Target, an (Fe-S)-binding protein from Fastidiosibacteraceae (possibly one domain of it): MVRIKLNDQIITIDTNKLTILECLEQQGIAANFQCRDGVCGTCRCQLISGEVQYTKEPLAFIKEDEVLICIAKTPL
Starting binder, a nanobody: QVQLQESGGGLVQAGGSLRLSCVASGRTSHDNLFVWFRQAPGKERKFVAAIRYSRIRFAESVKGRFTISRDNAKNTVHLQMNSLKPEDTAVYYCHSYDQYTYEHYWGKGTQVTVSS

Folding the sequences together gives this model.
């Protein structure tokens, strides 16, 4: 499980093979994105807790406490 | 505070080439990330190409036809578009991100029209 800060709220997510963005979309939760490819940084969120696995190498800059939700999954 | 200006759009026949430029002015971003997007009428804006320092990524639809480069001295990014197809017709936007202010900047766009 991971916890992210989105729209000033903390959301807990277990992706089960989906990206975080895809999980939010399935739940009808609005999130920011443009490229879906980890290149523009629009989908950047604060990572509150947990670890992520990226589906491809991020190109946009990210800090240790950030996540690009368009290309991030929960491990396992 | 950052202003992006695209140029180089126009009308070209299929198989032709265009070179787009994006000039950043004002307080410049230090993450060196520039992204080209394009938007055809009635469609979502889509990723085309990105450059950060020497790292480059392309959308599959343009690989092998487009190249991207950066002139650090002029704070300019170029998108060289070769072997243009009618489906490349769109407004092309330059995007940049300032990692210190967390601001996203967009240019006004430049129209590219590819006729058959």
């Amino acid at each position: 499980m991971v916890r992210i800060k989105l729209n000033d709220q903390i959301i807990t997510i277990d992706t089960n093979k989906l990206t975080i963005l895809e999980c939010l979309e399935q739940q009808g939760i609005a999130a920011n994105f443009q490229c879906r490819d980890g290149v523009c940084g629009t989908c950047r969120c604060q990572l509150i807790s947990g670890e992520v696995q990226y589906t491809k190498e991020p190109l946009a800059f990210i800090k240790e406490d950030e996540v690009l939700i368009c290309i991030a999954k929960t491990p396992l | 505070q950052v202003q992006l200006q695209e140029s180089g759009g126009g009308l070209v026949q299929a198989g032709g080439s265009l070179r787009l430029s994006c000039v950043a002015s004002g307080r410049t971003s230090h993450d060196n990330l520039f992204v080209w997007f394009r938007q055809a009428p009635g469609k979502e804006r889509k990723f085309v190409a990105a450059i950060r320092y020497s790292r480059i990524r392309f959308a599959e639809s343009v690989k092998g036809r487009f190249t991207i480069s950066r002139d650090n001295a002029k704070n300019t990014v170029h998108l060289q578009m070769n072997s243009l197809k009618p489906e490349d017709t769109a407004v092309y936007y330059c995007h940049s991100y300032d990692q210190y202010t967390y601001e996203h900047y967009w240019g006004k766009g430049t129209q590219v029209t590819v006729s058959s």

Residues are numbered straight along each chain as shown, not by an antibody scheme. Every structure and every binding effect below comes from computer prediction, not from an experiment, and whether any of these designs really binds is unknown.

Proteins of this class carry an iron-sulfur cluster, commonly held by cysteines. The site lies mostly on two loop stretches of the target, F33 to T42 and K56 to K63, with R44 and E66 on neighboring strands. It mixes greasy surface (V39, L59, F61), acidic residues (D37, E57, E66) and basic ones (R44, K56, K63).

In the starting model, the binder's CDR1 residues L33 and V35 lie against V39, C40, L59 and A60. CDR2 brings A50 to V39, and three arginines, R52, R55 and R57, to the L59 region, E57 and D37. CDR3 supplies H95, Y97, Q99, Y102 and H104, which reach C40, R44, F61, K63 and T42. Framework residues F37, F47 and W106 cover the stretch from Q34 to C40.

Each variant is built on the current lead, at first the starting binder. A variant that is predicted to do better becomes the lead; otherwise the lead stays as it was.

## H104Y

Would the H104Y variant hurt the binder's grip on the target? Yes, it is predicted to weaken binding, so the starting binder remains the current lead. Position 104 is in CDR3, where the lead's histidine rests against the target's T42. The model cannot place the new tyrosine reliably. Tyrosine is larger than histidine, but the contacts don't show whether size is the problem, so the cause stays open.

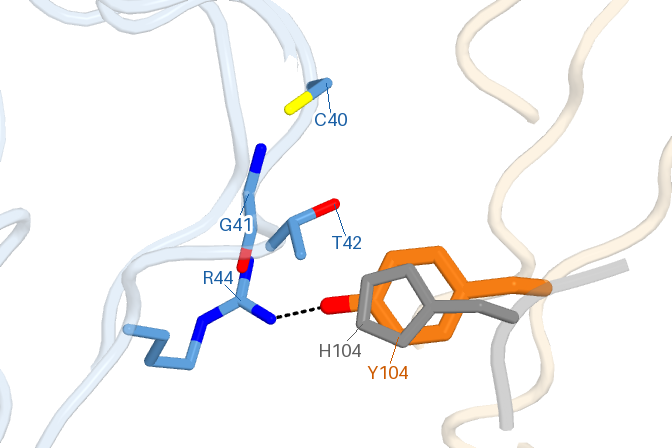
H104Y in close-up, with the old side chain gray, the new one orange and the target's C40, G41, T42 and R44 blue. The close-ups each come from a single predicted structure, whose polar contacts are dashed; the text follows the consensus of the predictions, so the two can differ.

## R55Y and R57D

Could you be kind and say whether after R55Y and R57D the binder attaches to the target better than before? No, it is predicted to attach far less well, and the lead is unchanged. Both positions are in CDR2. R55 forms a salt bridge with the target's E57, hydrogen-bonds to the backbone of P58 and touches L59. R57 forms a salt bridge with D37, hydrogen-bonds to the backbone of D37 and E57, and lies against V39 and L59. Neither new side chain has a dependable position. A likely reason is charge: two positive groups vanish, and R57D puts a negative one near the acidic D37. The pair can't be separated here.

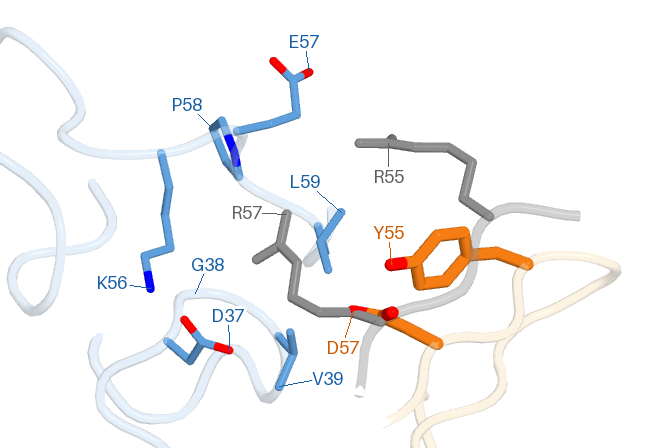
R55Y and R57D in close-up, near the target's D37, G38, V39, K56, E57, P58 and L59.

## R57I and Y97H

Is binding gained or reduced with R57I and Y97H? Reduced, by the model's estimate, and the lead stays. R57 is the CDR2 arginine paired with the target's D37. Y97, in CDR3, hydrogen-bonds to R44 and lies against it. The modelled placement of both replacements is uncertain. Isoleucine has no charge to offer D37, which probably contributes to the loss, though the share due to Y97H is unknown.

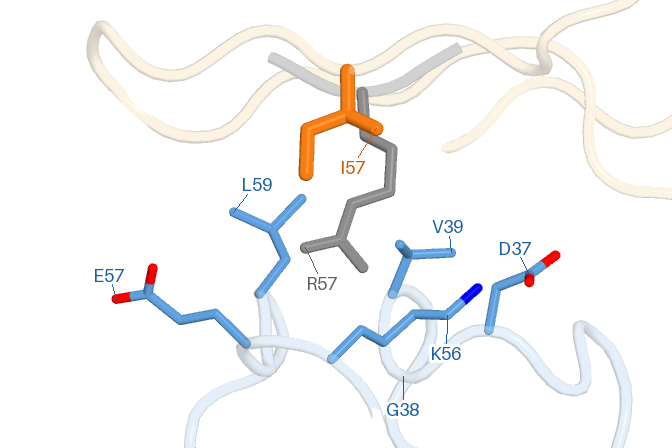
R57I in close-up, near the target's D37, G38, V39, K56, E57 and L59.

## L33F, V35Y and R57Y

Would you keep the L33F, V35Y and R57Y variant or drop it? Drop it; predicted binding suffers badly. In the lead, the CDR1 residues L33 and V35 fit against the target's C40, with L33 also touching L59 and A60, and V35 touching V39. R57 holds D37 from CDR2. All three replacements are aromatic, and none gets a trustworthy position. Tyrosine at 57 could still hydrogen-bond but cannot form the salt bridge, which is one plausible cause. Added bulk in CDR1 may be another; three edits at once leave this undecided.

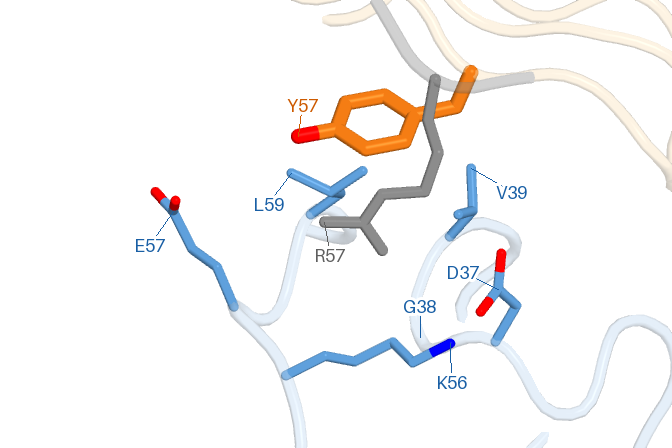
R57Y in close-up, near the target's D37, G38, V39, K56, E57 and L59.

## L33F and R55S

I'd be very thankful if you could tell me whether the L33F and R55S variant loses or gains affinity relative to the running best. It loses a great deal of predicted affinity, so the lead holds. L33 touches the target's C40, L59 and A60 from CDR1, while R55 bridges to E57 from CDR2. The model is unsure where either new side chain goes. Phenylalanine is bulkier than leucine and serine carries no charge; either change could matter, and the result doesn't say which does.

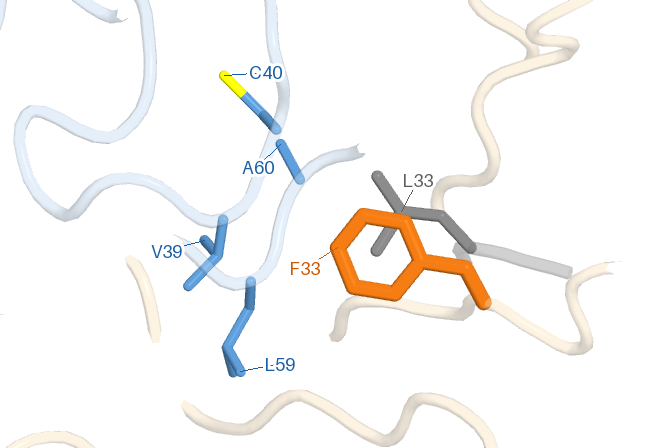
L33F in close-up, near the target's V39, C40, L59 and A60.

## L33R and H95N

Would the L33R and H95N variant hurt the binder's grip on the target? Yes, weaker binding is predicted, and the lead is kept. L33 sits in CDR1 against C40, L59 and A60 of the target; H95, in CDR3, also rests against C40. The new arginine and asparagine can't be positioned with any certainty. Putting a charged side chain where a greasy one met L59 and A60 is a likely cost, but H95N may share the blame.

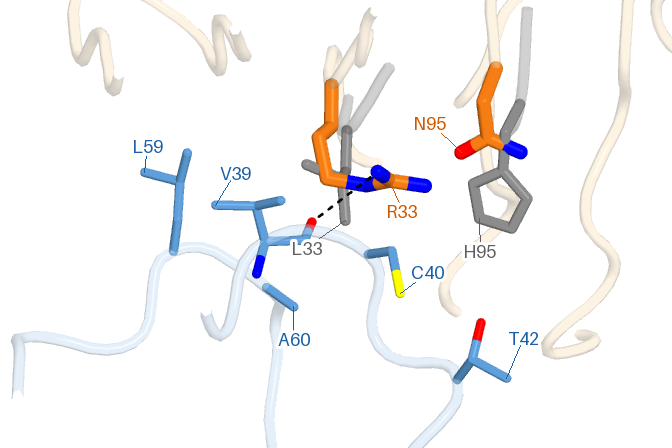
L33R and H95N in close-up, near the target's V39, C40, T42, L59 and A60.

## R57N and H104M

Could you be kind and say whether after R57N and H104M the binder attaches to the target better than before? No, it is expected to attach less well, and the lead doesn't change. R57 makes the CDR2 salt bridge to the target's D37; H104 touches T42 from CDR3. Neither replacement settles into a reliable place. Asparagine is polar but uncharged, so the attraction to D37 is probably weakened. What methionine does at 104 can't be told apart from that.

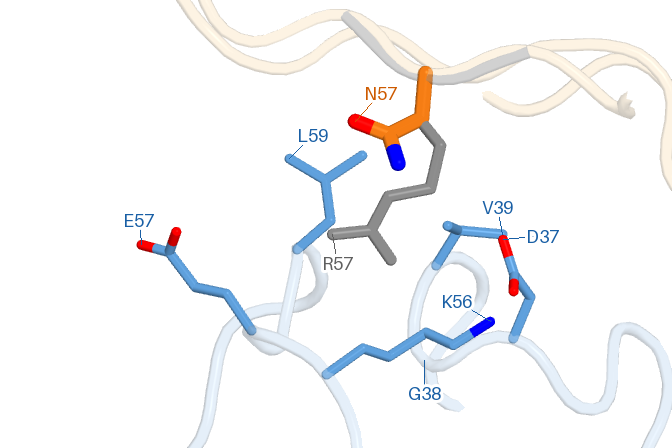
R57N in close-up, the variant laid onto the earlier design's pose, near the target's D37, G38, V39, K56, E57 and L59.

## L33A and R52L

Is binding gained or reduced with L33A and R52L? Neither; it's predicted to be about unchanged, and the lead stays in place. A33, in CDR1, no longer has a steady contact, where L33 met C40, L59 and A60. In CDR2, R52 hydrogen-bonds to the backbone of the target's L59 and touches L59 and F61; L52 keeps only L59. Elsewhere the binder's E44 gains a salt bridge with R36, Y97 reaches C40 and Y102 reaches R44. These new contacts may offset the lost ones.

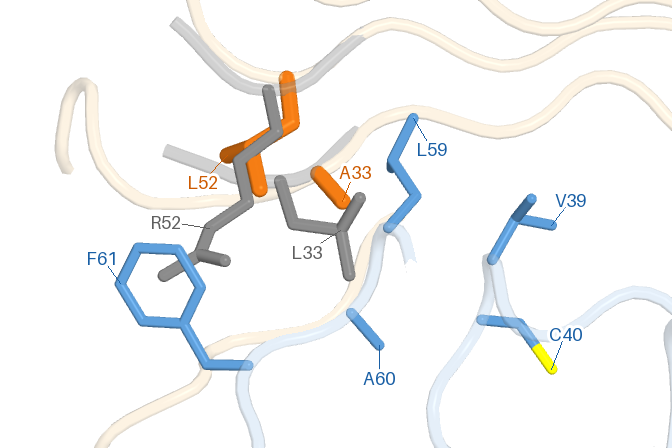
L33A and R52L in close-up, near the target's V39, C40, L59, A60 and F61.

## R52I and Y102L

Would you keep the R52I and Y102L variant or drop it? Drop it; the model expects binding to suffer. R52 contacts L59 and F61 of the target from CDR2, with a hydrogen bond to the backbone of L59. Y102, in CDR3, hydrogen-bonds to K63. Where the two new side chains would lie is unclear. Both are greasy and unable to make a side-chain hydrogen bond, so lost polar contacts are a reasonable suspicion, with no way to divide the effect.

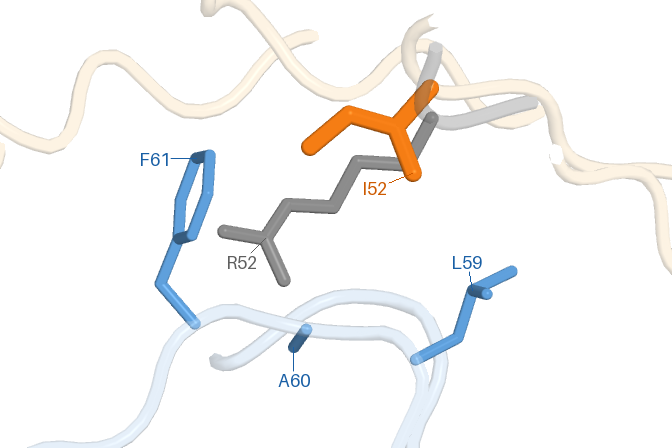
R52I in close-up, near the target's L59, A60 and F61.

## A50F and R57L

I'd be very thankful if you could tell me whether the A50F and R57L variant loses or gains affinity relative to the running best. It loses affinity heavily in the prediction, and the lead is untouched. Both edits are in CDR2: A50 is a small residue against the target's V39, and R57 is the partner of D37. The model gives no firm position for F50 or L57. Leucine lacks the charge that meets D37, a probable part of the loss; the much larger F50 may add to it.

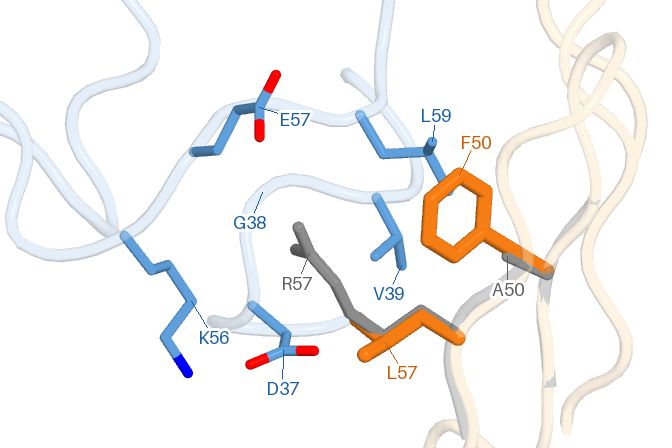
A50F and R57L in close-up, the variant laid onto the earlier design's pose, near the target's D37, G38, V39, K56, E57 and L59.

## L33I and R52W

Would the L33I and R52W variant hurt the binder's grip on the target? No, it is predicted to improve it, and both edits carry forward into a new lead. I33 keeps L59 and A60 of the target but gives up C40. W52 still covers L59 and F61, without R52's hydrogen bond to the backbone of L59. Nearby, Y97 now touches C40 and G41 instead of lying along R44, while R55 loses its hydrogen bond at P58 and V35 its contact with C40. Tryptophan's broad aromatic surface plausibly suits the greasy L59 and F61, though L33I came with it.

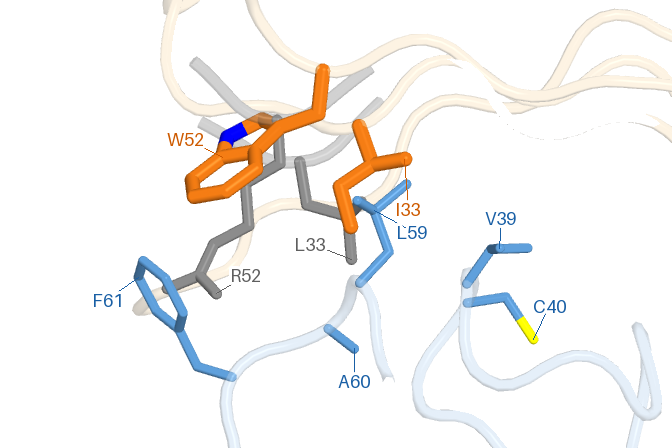
L33I and R52W in close-up, near the target's V39, C40, L59, A60 and F61.

## R57M

Could you be kind and say whether after R57M the binder attaches to the target better than before? No, it is predicted to attach far less well, so the lead with I33 and W52 stays. This edit stands alone, so the loss belongs to it. R57 has a salt bridge with the target's D37, hydrogen bonds to the backbone of D37 and E57, and contact with V39. Methionine is long and flexible but uncharged, and the model can't place it confidently. The missing positive charge is the likeliest reason.

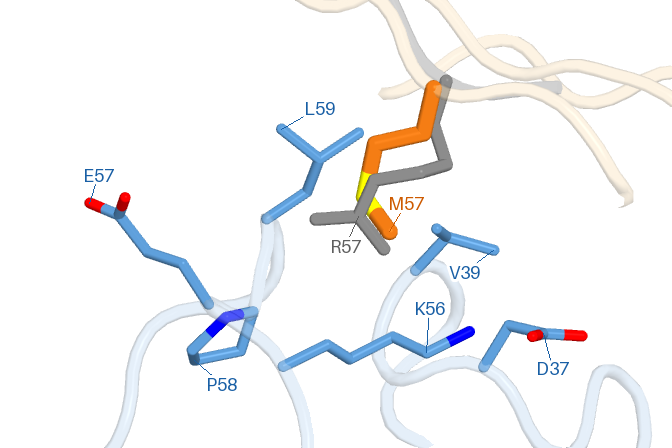
R57M in close-up, near the target's D37, V39, K56, E57, P58 and L59.

## I33L, R57T and Q99R

Is binding gained or reduced with I33L, R57T and Q99R? Reduced, according to the model, and the lead is retained. The whole binder shifts. L33 touches V39 and L59 of the target. T57 keeps a hydrogen bond to D37 but not the salt bridge or the backbone bonds. In CDR3, Q99 hydrogen-bonds to the backbone of L59 and F61 and touches A60 and F61; R99 has a salt bridge with E57 and contact with L59 instead. F47 gains contacts at Q34 and C40, while V35 and F37 lose some. Threonine's lack of charge probably hurts, but the three edits can't be untangled.

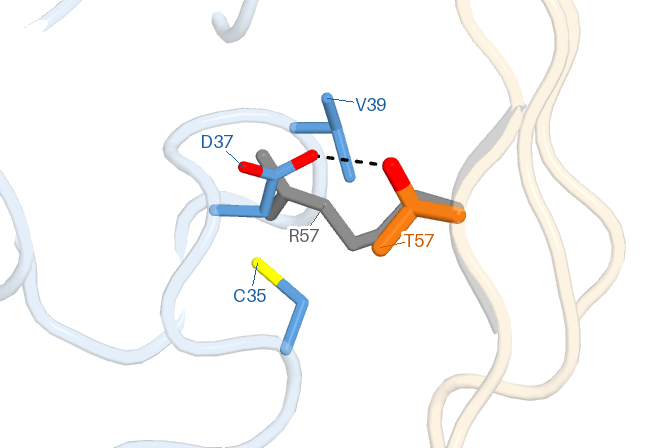
R57T in close-up, the old binder laid onto the new pose, near the target's C35, D37 and V39.

## R55I and R57N

Would you keep the R55I and R57N variant or drop it? Drop it; binding is predicted to suffer greatly. In the current lead, R55 pairs with the target's E57 and touches L59, and R57 pairs with D37. Both replacements are uncharged, and neither has a settled position in the model. Losing the charge that faces D37 fits the result; how much R55I adds is unknown.

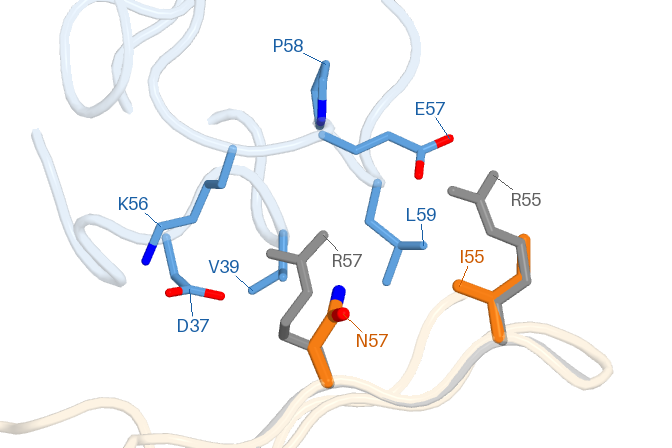
R55I and R57N in close-up, the variant laid onto the earlier design's pose, near the target's D37, V39, K56, E57, P58 and L59.

## Y97D and Y102H

I'd be very thankful if you could tell me whether the Y97D and Y102H variant loses or gains affinity relative to the running best. It loses affinity in the prediction, and the lead remains. D97 makes a salt bridge with the target's R44, but Y97's contacts with C40 and G41 go. H102 stays at R44 and hydrogen-bonds to it, giving up Y102's hydrogen bond to E66. Other CDR3 contacts go too: Q99 with A60 and the backbone of L59, and Y100 with F61. One new salt bridge perhaps doesn't repay all that.

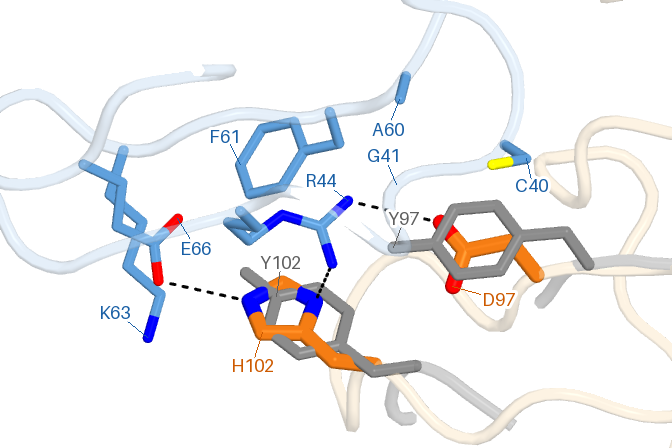
Y97D and Y102H in close-up, near the target's C40, G41, R44, A60, F61, K63 and E66.

## H104R

Would the H104R variant hurt the binder's grip on the target? No, it is predicted to improve it, and R104 joins the lead. The edit is alone, so it earns the credit. H104 only rested against T42; R104 hydrogen-bonds to T42 and to the backbone of C40. Y97 loses its touch on G41. Arginine's long, polar side chain, able to form several hydrogen bonds, plausibly explains the gain.

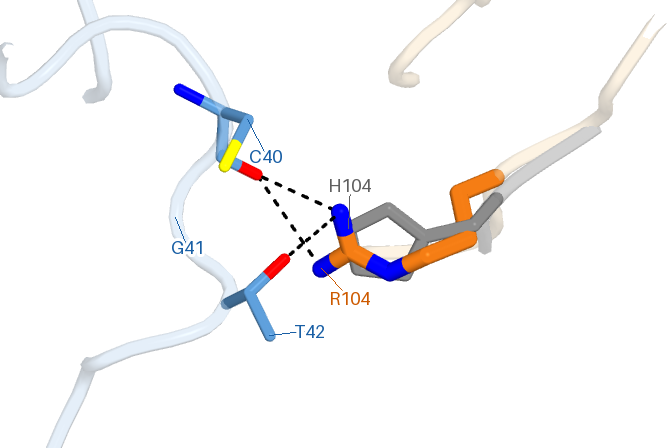
H104R in close-up, near the target's C40, G41 and T42.

## R55S, F58Y and Y97V

Could you be kind and say whether after R55S, F58Y and Y97V the binder attaches to the target better than before? Yes, better attachment is predicted, and all three edits enter the lead. Yet the contacts don't explain it. S55 still touches the target's L59 but loses the salt bridge with E57. Position 58, in CDR2, has no steady contact before or after. V97 only grazes C40 and lacks Y97's hydrogen bond to R44. R104 now sits near R44, a like charge that should help little, and I33 trades A60 for V39. No single edit can be credited.

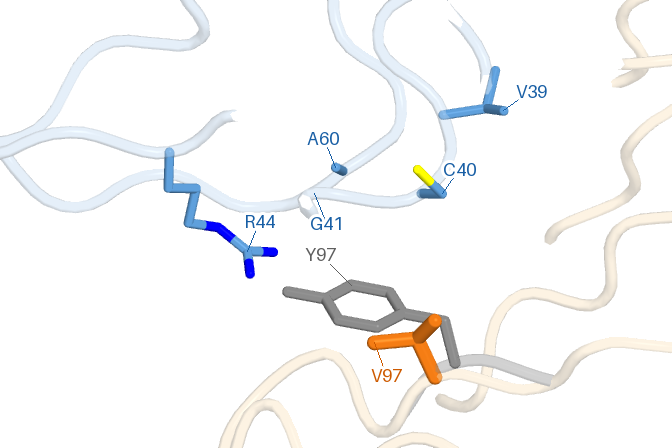
Y97V in close-up, near the target's V39, C40, G41, R44 and A60.

## D31N and Y53R

Is binding gained or reduced with D31N and Y53R? Gained, the model predicts, and both edits are carried forward. Neither position, 31 in CDR1 or 53 in CDR2, has a steady target contact before or after. The one listed change is that Y102 now also touches the target's K63. The edits make the binder more positive overall, but the contacts don't show whether that matters, so the gain is unexplained.

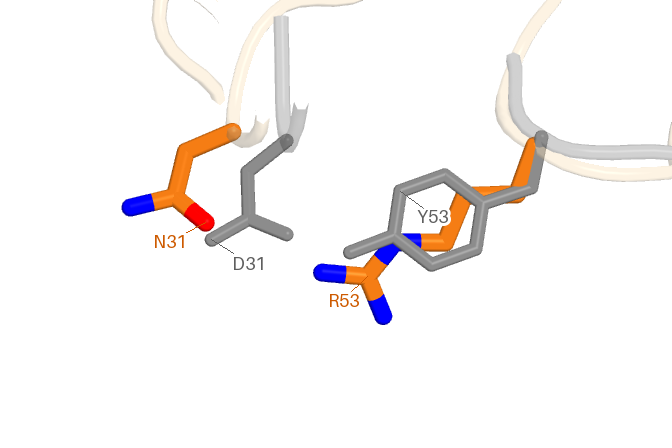
D31N and Y53R in close-up, with no target residue close enough to be drawn.

## What this target wants from a binder

The last lead is the overall best, and it is predicted to bind far better than the starting binder. It carries D31N, L33I, R52W, Y53R, R55S, F58Y, Y97V and H104R.

Final binder: QVQLQESGGGLVQAGGSLRLSCVASGRTSHNNIFVWFRQAPGKERKFVAAIWRSSIRYAESVKGRFTISRDNAKNTVHLQMNSLKPEDTAVYYCHSVDQYTYERYWGKGTQVTVSS

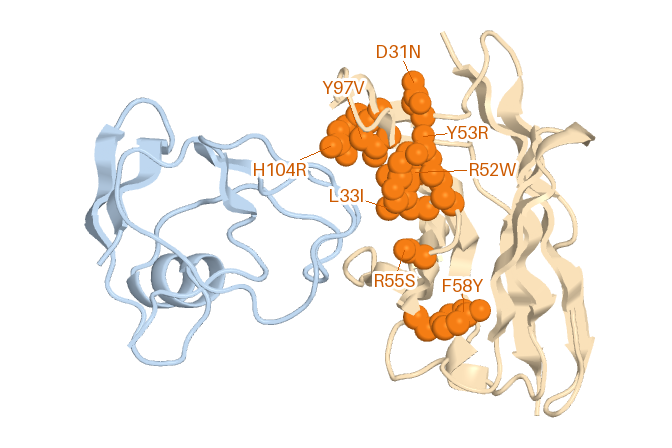
The whole final complex, with the target pale blue, the binder pale orange and the side chains that differ from the start shown as orange spheres.

The predictions favor, above all, an arginine at 57. It faces the target's D37, and every replacement tried there, whether acidic, greasy, aromatic or small and polar, comes out worse. Only methionine was tested alone, but its large loss supports the pattern.

Position 104 favors arginine, which bonds to T42 and the backbone of C40; tyrosine alone does worse. Position 52 seems to suit a broad aromatic side chain near F61: tryptophan arrives with a gain, though alongside L33I. Position 33 sits against V39 and L59, and isoleucine is in the best design. Phenylalanine and arginine appear there only in losing combinations, so they are doubtful choices rather than proven faults.

Q99 and Y102 are worth keeping. In the final model, Q99 bonds to the backbone of L59 and F61, and Y102 bonds to E66 while touching R44 and K63. Changes at either came only in weaker variants, always with other edits. Small A50 against V39, and F37 and F47 over Q34 to V39, complete the contact surface.

A salt bridge is not automatically worth having. The one from R55 to E57 proves dispensable in the later lead, where serine is accepted, and the one from D97 to R44 comes with a loss. So the predictions favor guarding the charge at D37 first, fitting greasy surface to V39, L59 and F61, and treating gains from positions without contacts as real in the model but unexplained.